Changes to a minibinder against a VRR-NUC domain-containing protein

The target is a VRR-NUC domain-containing protein from Bacteroidales.

Target sequence: MRDREHQLQVACLNWFRMQHPGKLIHAIPNGGARNIVTAAKLKAEGVVAGVPDLFIPEPSGQYHGLFVEMKVKGGRLQQTQKNMIGKLKERGYKCDVCWSLDDFMKVVNEYFNRHETID

Starting binder sequence: SALEARIEALLDRFIEVSQAFQDAADEVYPDGGFEQPSGYRETMYRNKREMRRILAEVDALRRELRAA

Backbone model:
């Protein structure tokens, strides 16, 4: 069974690399290997619950970087995600949640250009 | 609207091409190896060109939508 969040995230990464060449983006995997690992092992290796899926370590305007949580339609933030997003915002990062490629494109373009909507 | 529906269809197609692009990469590097079979570069170039074409059309349609 293919994971729709995976497919969406792959598309977002491909779009980002094509539209914003030279800018950094990377995933924050929870042990991203195909092997299943226990929650205890992941925690010991430094995985923190609720950290967003994608990080753009590019300062822009007042922000030190952009974190993005990818959700498919119908997905909702868990409390650990809400808590972590709050902590990241307090530290000067922008944090957004996207449910589509279109959402992701708008969020990223606004982050870098702040004028994507100017016609 | 017809423009919005077409944009949505193009973005769905972009997701499909992105998956095909990734599947081709996974075939080349199944165990993390970096050996490239014959035709790998051509396949990746073709998929990337299709993705660029889709994005260019989406940008054009969005400009039309904003101008309306």
């Amino acid at each position: 069974m293919r994971d729709r969040e995976h497919q969406l995230q792959v598309a977002c990464l491909n779009w980002f690399r094509m539209q914003h060449p030279g800018k950094l983006i990377h995933a924050i995997p929870n042990g991203g290997a195909r092997n299943i690992v226990t929650a205890a092992k992941l925690k010991a290796e430094g995985v923190v619950a609720g950290v967003p899926d994608l990080f753009i370590p590019e300062p822009s305007g007042q922000y030190h970087g952009l974190f993005v949580e990818m959700k498919v339609k119908g997905g909702r933030l868990q409390q650990t995600q809400k808590n972590m997003i709050g902590k990241l915002k307090e530290r000067g990062y922008k944090c957004d949640v996207c449910w589509s490629l279109d959402d992701f494109m708008k969020v990223v373009n606004e982050y870098f250009n702040r004028h994507e909507t100017i016609d | 609207s017809a423009l919005e529906a077409r944009i949505e269809a193009l973005l769905d197609r972009f997701i499909e091409v992105s998956q095909a692009f990734q599947d081709a990469a996974d075939e080349v590097y199944p165990d993390g190896g970096f050996e490239q079979p014959s035709g790998y570069r051509e396949t990746m170039y073709r998929n990337k060109r299709e993705m660029r074409r889709i994005l260019a059309e989406v940008d054009a349609l969005r400009r039309e939508l904003r101008a309306a």

Every structure and outcome here is computed, and none rests on a binding measurement.

Trial 1. With the starting binder as the template, what does Leu11Arg/Arg66Asn do?

Prediction: The pair is predicted to impair binding, and no reliable complex is obtained. Binder Leu11, on the first helix, lies against target Leu101, Asp102 and Met105, whereas binder Arg66 has no lasting contact. Putting a charge on that largely nonpolar patch is the likelier cause.

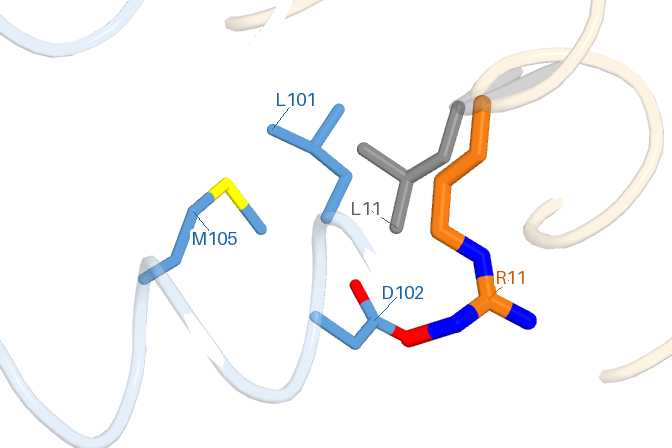
Leu11Arg beside target Leu101, Asp102 and Met105, with the old side chain gray, the new one orange and target residues blue. Dashes in these pictures mark polar contacts in a single prediction; a bond that most other predictions lack is treated as absent in the text.

Trial 2. How does Met44Ile/Asp59Glu, on the second helix, fare?

Prediction: Predicted affinity increases, and both changes enter the template. Binder Asp59 only grazes target Gln19, and Glu59 has no regular partner, nor does position 44 before or after. The contacts do not explain the gain.

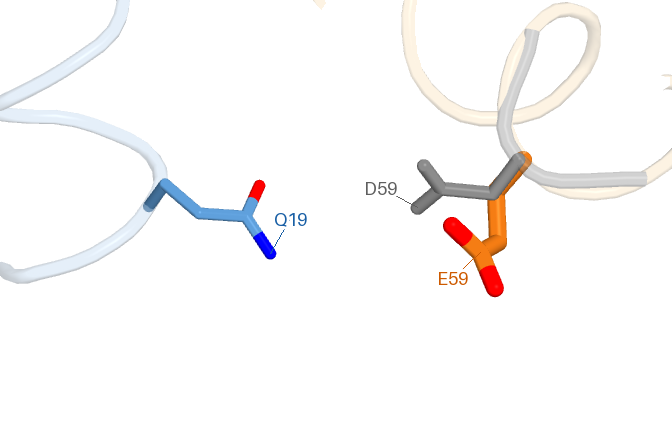
Asp59Glu shown with target Gln19.

Trial 3. What follows from Leu11Ile/Phe14Met/Ile15Leu/Asp23Asn, all on the first helix?

Prediction: The calculation disfavors this set. Binder Ile11 keeps leucine's partners, but Phe14 spans target Ala11, Trp15, Met18 and Leu101, and methionine reaches only Leu101. Binder Leu15 loses target Gln7, and neutral Asn23 gives up the salt bridge to target Arg2. New contacts elsewhere include a hydrogen bond from binder Asn47 to target Asn14, though binder Arg62 also nears the like charge of target Lys106. Thinner packing and poorer charge pairing may both contribute.

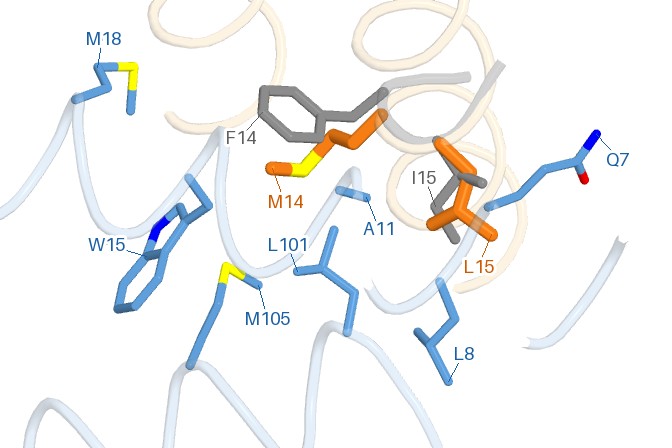
Phe14Met/Ile15Leu among target residues including Gln7, Ala11, Trp15, Met18 and Leu101.

Trial 4. How does Ser18Thr/Asp26Arg/Phe34Tyr/Leu55Glu compare with the template?

Prediction: Predicted affinity decreases sharply. Binder Leu55, on the second helix, rests on target Trp15 and Met18, and glutamate retains only Trp15. Binder Thr18 adds a contact with target Asn14, while Arg26 and Tyr34 lose faint contacts with target Arg2 and Arg17, respectively. A carboxylate is costly to strip of water against nonpolar side chains, so Glu55 is a plausible cause, although it is not tested alone.

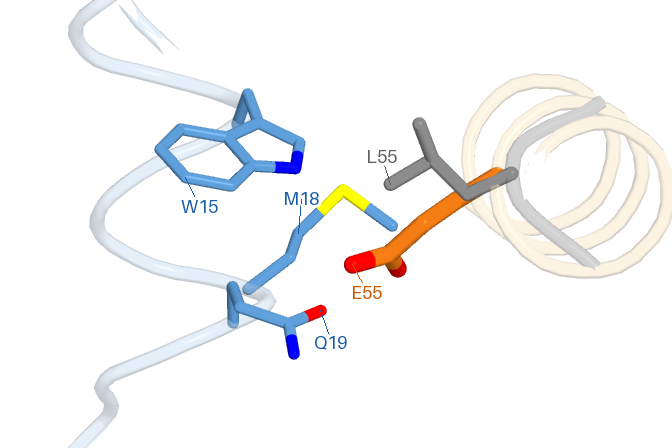
Leu55Glu next to target Trp15, Met18 and Gln19.

Trial 5. What is the effect of Ser18Ala/Phe34Pro?

Prediction: These changes are predicted to boost binding, and the template takes both. Binder Ser18 touches target Ala11, while alanine meets both Ala11 and Asn14. In the binder's loop, Pro34 drops a glancing contact with target Arg17, and elsewhere binder Lys48 settles against target Met18. Alanine may suit the close approach of the helices and proline may stiffen the loop, but their shares cannot be separated.

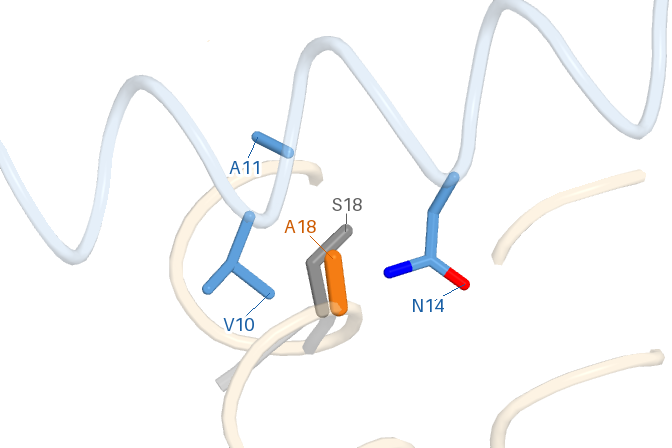
Ser18Ala facing target Val10, Ala11 and Asn14.

Trial 6. What happens with Glu27Ala/Arg52Val?

Prediction: Predicted affinity is about the same, so the template stays. Binder position 27 makes no lasting contact either way. Binder Arg52 leans on target Met18, which valine only brushes, suggesting that the long side chain is dispensable here.

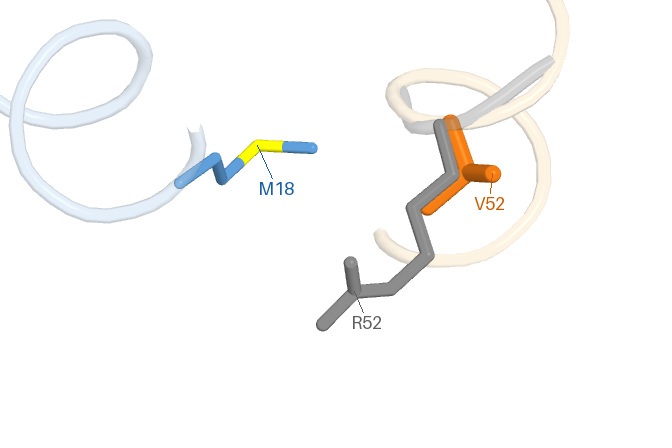
Arg52Val alongside target Met18.

Trial 7. How does the binder respond to Leu11Lys/Met51Asp?

Prediction: The pair is predicted to diminish binding greatly, and the binder cannot be placed with confidence. In the template, Leu11 covers target Leu101, Asp102 and Met105, and binder Met51 meets target Met18. Both changes put charge where nonpolar packing had been. As in trial 1, the nearby target Asp102 does not appear to make position 11 a good site for a positive side chain.

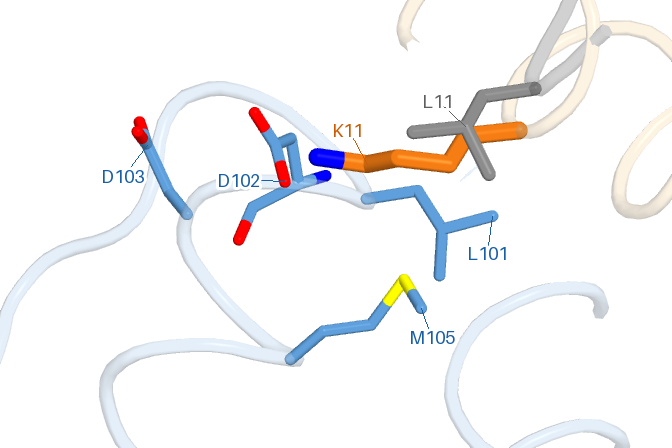
Leu11Lys, overlaid on the template's pose, with target Leu101, Asp102, Asp103 and Met105.

Trial 8. What does Ile15Gln/Met51Trp do?

Prediction: It is strongly disfavored by the calculation. Binder Ile15 sits against target Gln7 and Ala11, and binder Met51 against target Met18. Glutamine may be too polar for the first site or tryptophan too bulky for the second, but there is no trustworthy bound structure in which to check either idea.

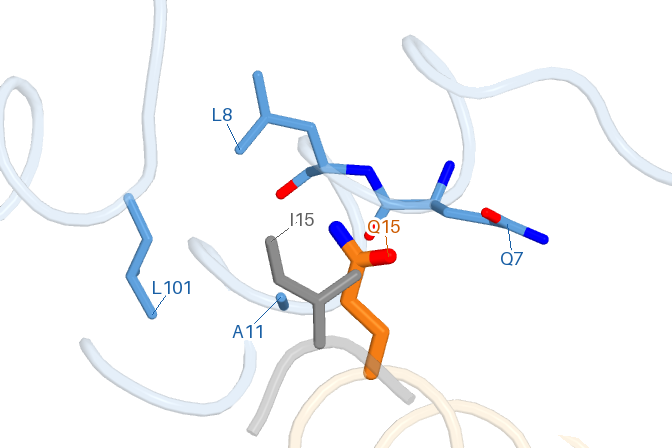
Ile15Gln with target Gln7, Leu8, Ala11 and Leu101.

Trial 9. What comes of Phe14His/Phe21Asp?

Prediction: Predicted affinity decreases steeply, and the binding arrangement becomes uncertain. In this template, Phe14 contacts target Ala11, Trp15 and Leu101, and binder Phe21 lies over target Asn14. Histidine is smaller and more polar than phenylalanine, and aspartate is short and charged, so the binder probably loses much of the nonpolar surface it buries.

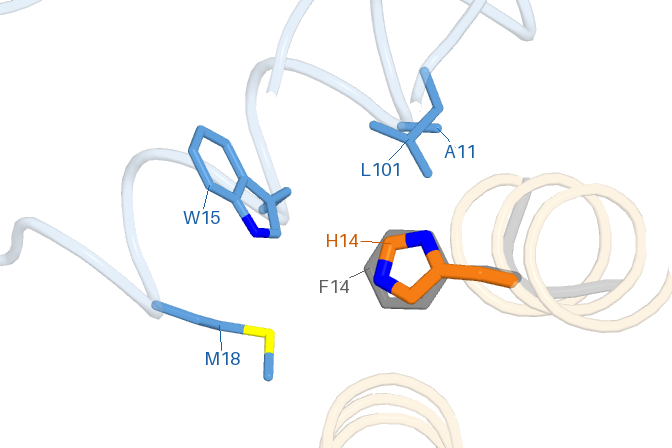
Phe14His amid target Ala11, Trp15, Met18 and Leu101.

Trial 10. How does Ile15Thr/Arg62Phe fare?

Prediction: The changes are predicted to impair binding severely, leaving no dependable model of the complex. Threonine offers less nonpolar surface than binder Ile15 presents to target Gln7 and Ala11. Binder Arg62, on the second helix, forms a salt bridge with target Asp102 that phenylalanine cannot make. Either loss could matter.

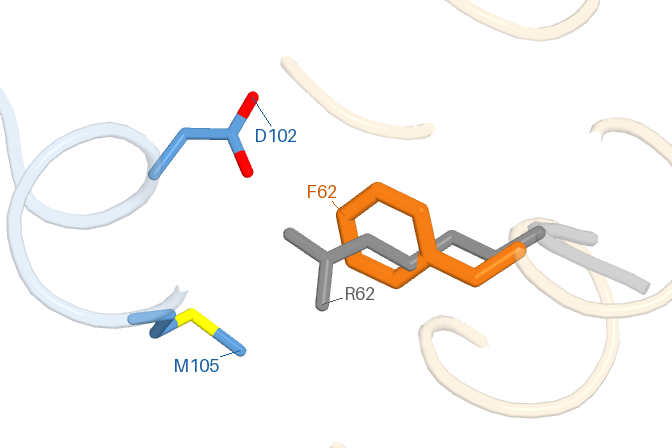
Arg62Phe, superimposed on the template's pose, near target Asp102 and Met105.

Trial 11. What is expected of Phe14His/Ile15Arg?

Prediction: The calculation disfavors it by a wide margin and finds no convincing placement. Binder Phe14 and Ile15 both close over target Ala11, with the ring also reaching target Trp15 and Leu101. A polar ring beside a long, charged side chain probably suits this hydrophobic center poorly, in line with trials 8 to 10.

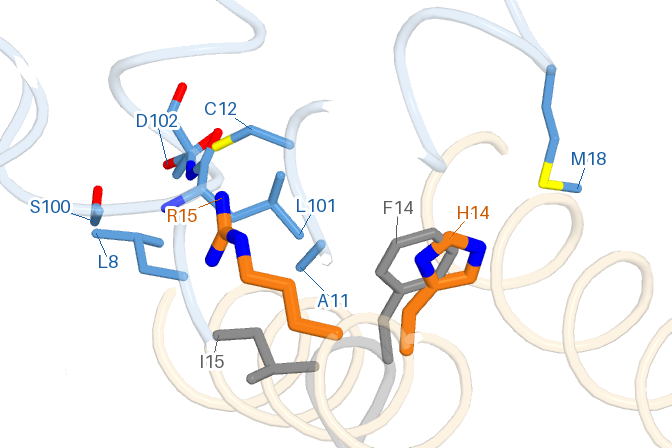
Phe14His/Ile15Arg, laid onto the template's pose, with target residues including Leu8, Ala11, Met18 and Leu101.

Trial 12. What results from Ala25Tyr/Glu27Ala/Val28Ala/Arg52Val?

Prediction: This set is predicted to improve binding, and all four changes join the template. Binder Val52 rests on target Met18 as arginine does, while positions 25, 27 and 28 on the first helix have no persistent target partner before or after. Because Glu27Ala/Arg52Val makes little difference in trial 6, the gain seems to need Ala25Tyr, Val28Ala or both. The contacts do not reveal why.

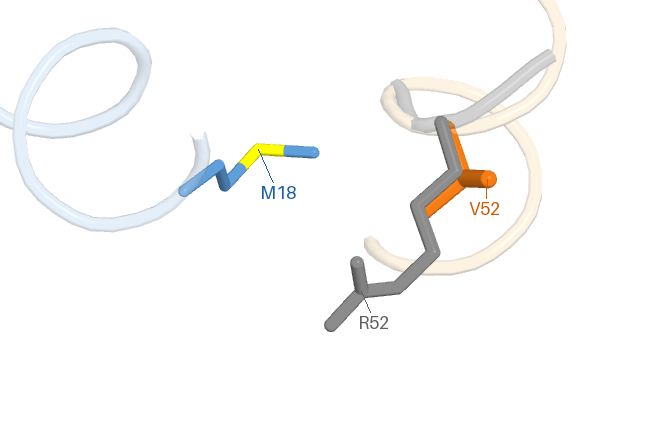
Arg52Val shown with target Met18.

Trial 13. How does Phe14Val/Ile15Phe/Gln19Tyr/Arg62Met compare?

Prediction: Predicted affinity decreases greatly, with no well-defined complex. Valine is probably too short to replace binder Phe14 across target Ala11, Trp15, Met18 and Leu101, and a ring at position 15 may crowd target Gln7, Ala11 and Leu101. Binder Gln19, which touches target Arg2, gives way to a larger residue, and methionine cannot keep the salt bridge to target Asp102. Hydrophobic character alone appears insufficient.

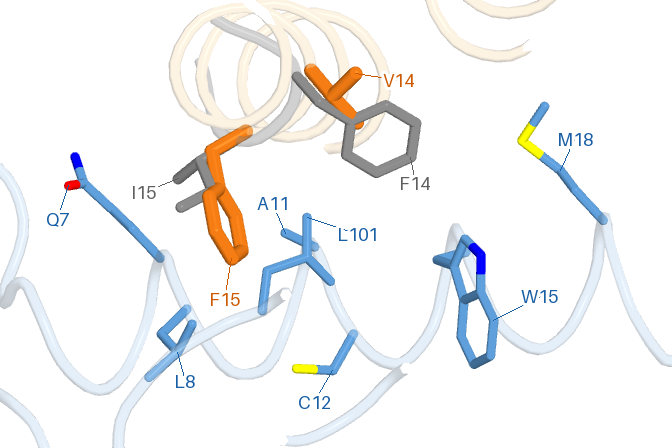
Phe14Val/Ile15Phe, overlaid on the template's pose, with target residues including Gln7, Ala11, Trp15, Met18 and Leu101.

Trial 14. What does Ala18Ile/Gln22Phe do on the first helix?

Prediction: It is predicted to diminish binding sharply, and the binder's position is left unresolved. Binder Ala18 fits against target Ala11 and Asn14, where isoleucine may lack room. Binder Gln22 lies on target Val10 and hydrogen bonds to target Asn14, a bond that phenylalanine cannot supply. Crowding and the lost bond are both plausible causes.

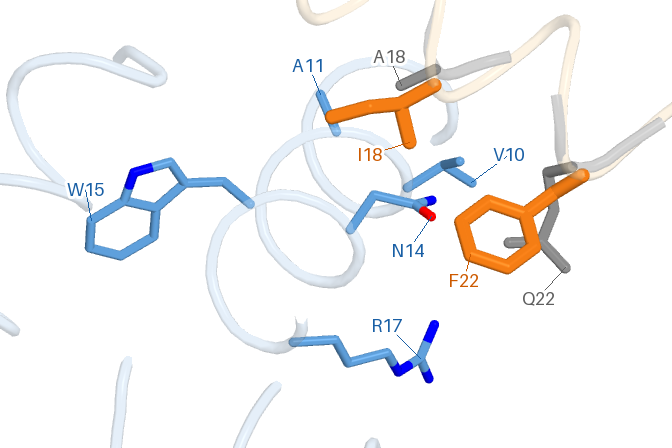
Ala18Ile/Gln22Phe, superimposed on the template's pose, with target Val10, Ala11, Asn14, Trp15 and Arg17.

Trial 15. What is the effect of Leu11Gly/Asp23Leu?

Prediction: The pair is disfavored by the calculation. Binder Leu11 engages target Leu101, Asp102 and Met105, whereas glycine scarcely reaches Leu101 and tends to loosen helices. Leucine at position 23 abolishes the salt bridge with target Arg2. The first helix probably loses grip at both ends of its binding face.

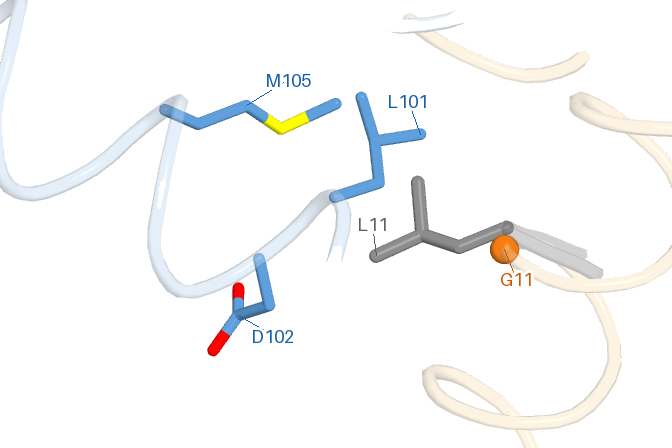
Leu11Gly opposite target Leu101, Asp102 and Met105.

Trial 16. What happens with Phe14Tyr/Gly33Asp/Lys48Arg/Leu55Tyr?

Prediction: Predicted affinity decreases. Binder Tyr55 keeps target Trp15 and Gln19, adds Met105 and hydrogen bonds to target Asn109. However, both new tyrosines lose target Met18, and binder Ala18 loses target Asn14. Binder Arg48 preserves lysine's contact with target Met18, and loop position 33 remains without a partner. The new hydrogen bond apparently does not make up for the other effects.

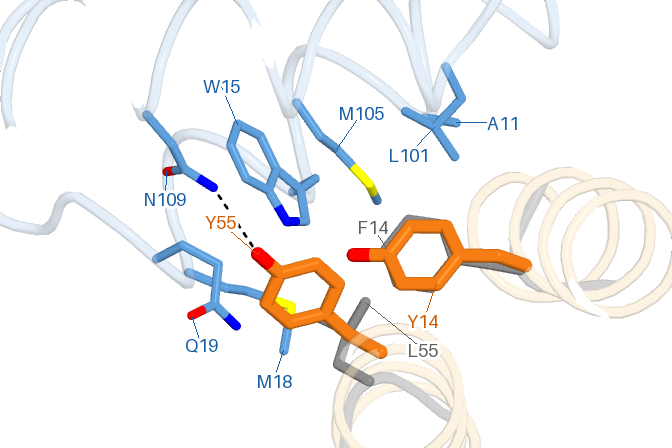
Phe14Tyr/Leu55Tyr among target residues including Trp15, Met18, Gln19, Met105 and Asn109.

Trial 17. How does Phe14Tyr/Asp23Glu fare?

Prediction: These changes are predicted to impair binding. Binder Tyr14 keeps all of phenylalanine's partners and adds a hydrogen bond to the backbone of target Trp15. Binder Glu23, despite its unchanged charge, loses the salt bridge to target Arg2, and target Asn14 trades contact with binder Ala18 for Met51. The cost may come from the lost bridge, from accommodating the hydroxyl, or from both.

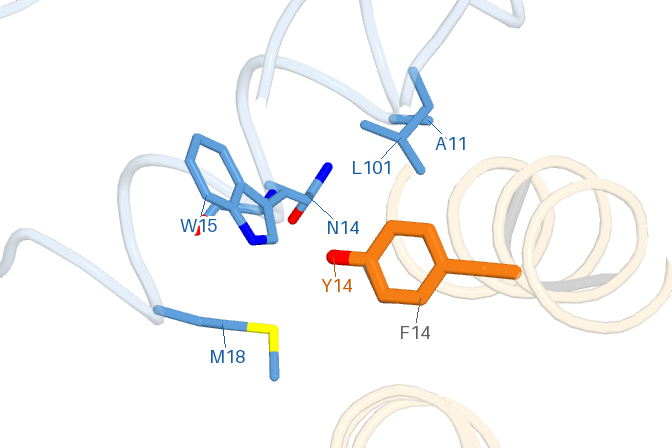
Phe14Tyr with target Ala11, Asn14, Trp15, Met18 and Leu101.

Trial 18. What follows from Phe14Leu/Phe21Leu/Met51Glu/Leu55Glu?

Prediction: The calculation heavily disfavors the set and yields no credible bound arrangement. Leucines replace the binder's larger rings at the hydrophobic center and over target Asn14. Binder Met51 and Leu55 both cover target Met18, with Leu55 also touching target Trp15 and Gln19. Neighboring glutamates probably match that mostly nonpolar surface badly, echoing trial 4.

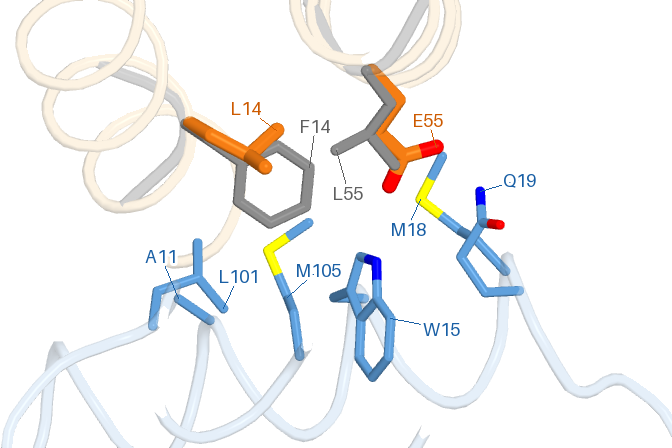
Phe14Leu/Leu55Glu, laid onto the template's pose, with target Ala11, Trp15, Met18, Gln19, Leu101 and Met105.

The best design is the template from trial 12, carrying Ser18Ala/Ala25Tyr/Glu27Ala/Val28Ala/Phe34Pro/Met44Ile/Arg52Val/Asp59Glu. It is predicted to bind far better than the starting binder, and its interface is modelled with confidence.

Final binder sequence: SALEARIEALLDRFIEVAQAFQDAYDAAYPDGGPEQPSGYRETIYRNKREMVRILAEVEALRRELRAA

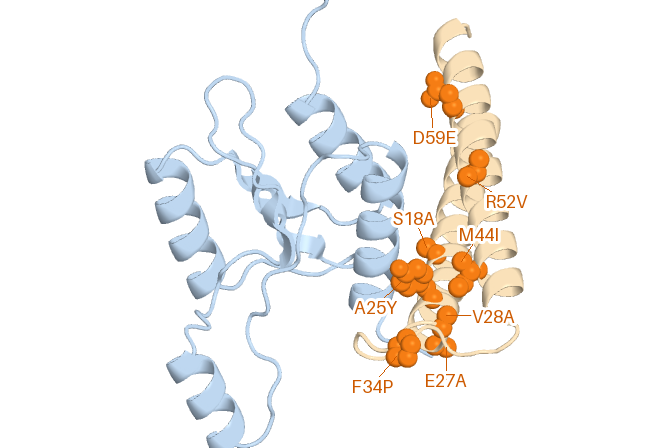
The whole final complex, with the target pale blue, the binder pale orange and side chains that differ from the start as orange spheres.

What does this target want from a binder? The predictions favor a nonpolar core of binder Leu11, Phe14 and Ile15 over target Ala11, Trp15, Met18, Leu101 and Met105, with a small Ala18 beside it. On the second helix they favor nonpolar Met51 and Leu55 around target Met18, while position 52 accepts arginine or valine. At the edges, they favor keeping binder Phe21 and the hydrogen-bonding Gln22 against target Asn14, along with salt bridges from binder Asp23 to target Arg2 and from binder Arg62 to target Asp102.

The predictions disfavor sets that make the core polar or charged, reshape its side chains, add bulk at position 18 or break a salt bridge, even when a new hydrogen bond appears. The favored sets keep the large core residues and mostly alter the rim or positions away from the target. Since every trial combines changes, each preference at a single position remains an inference.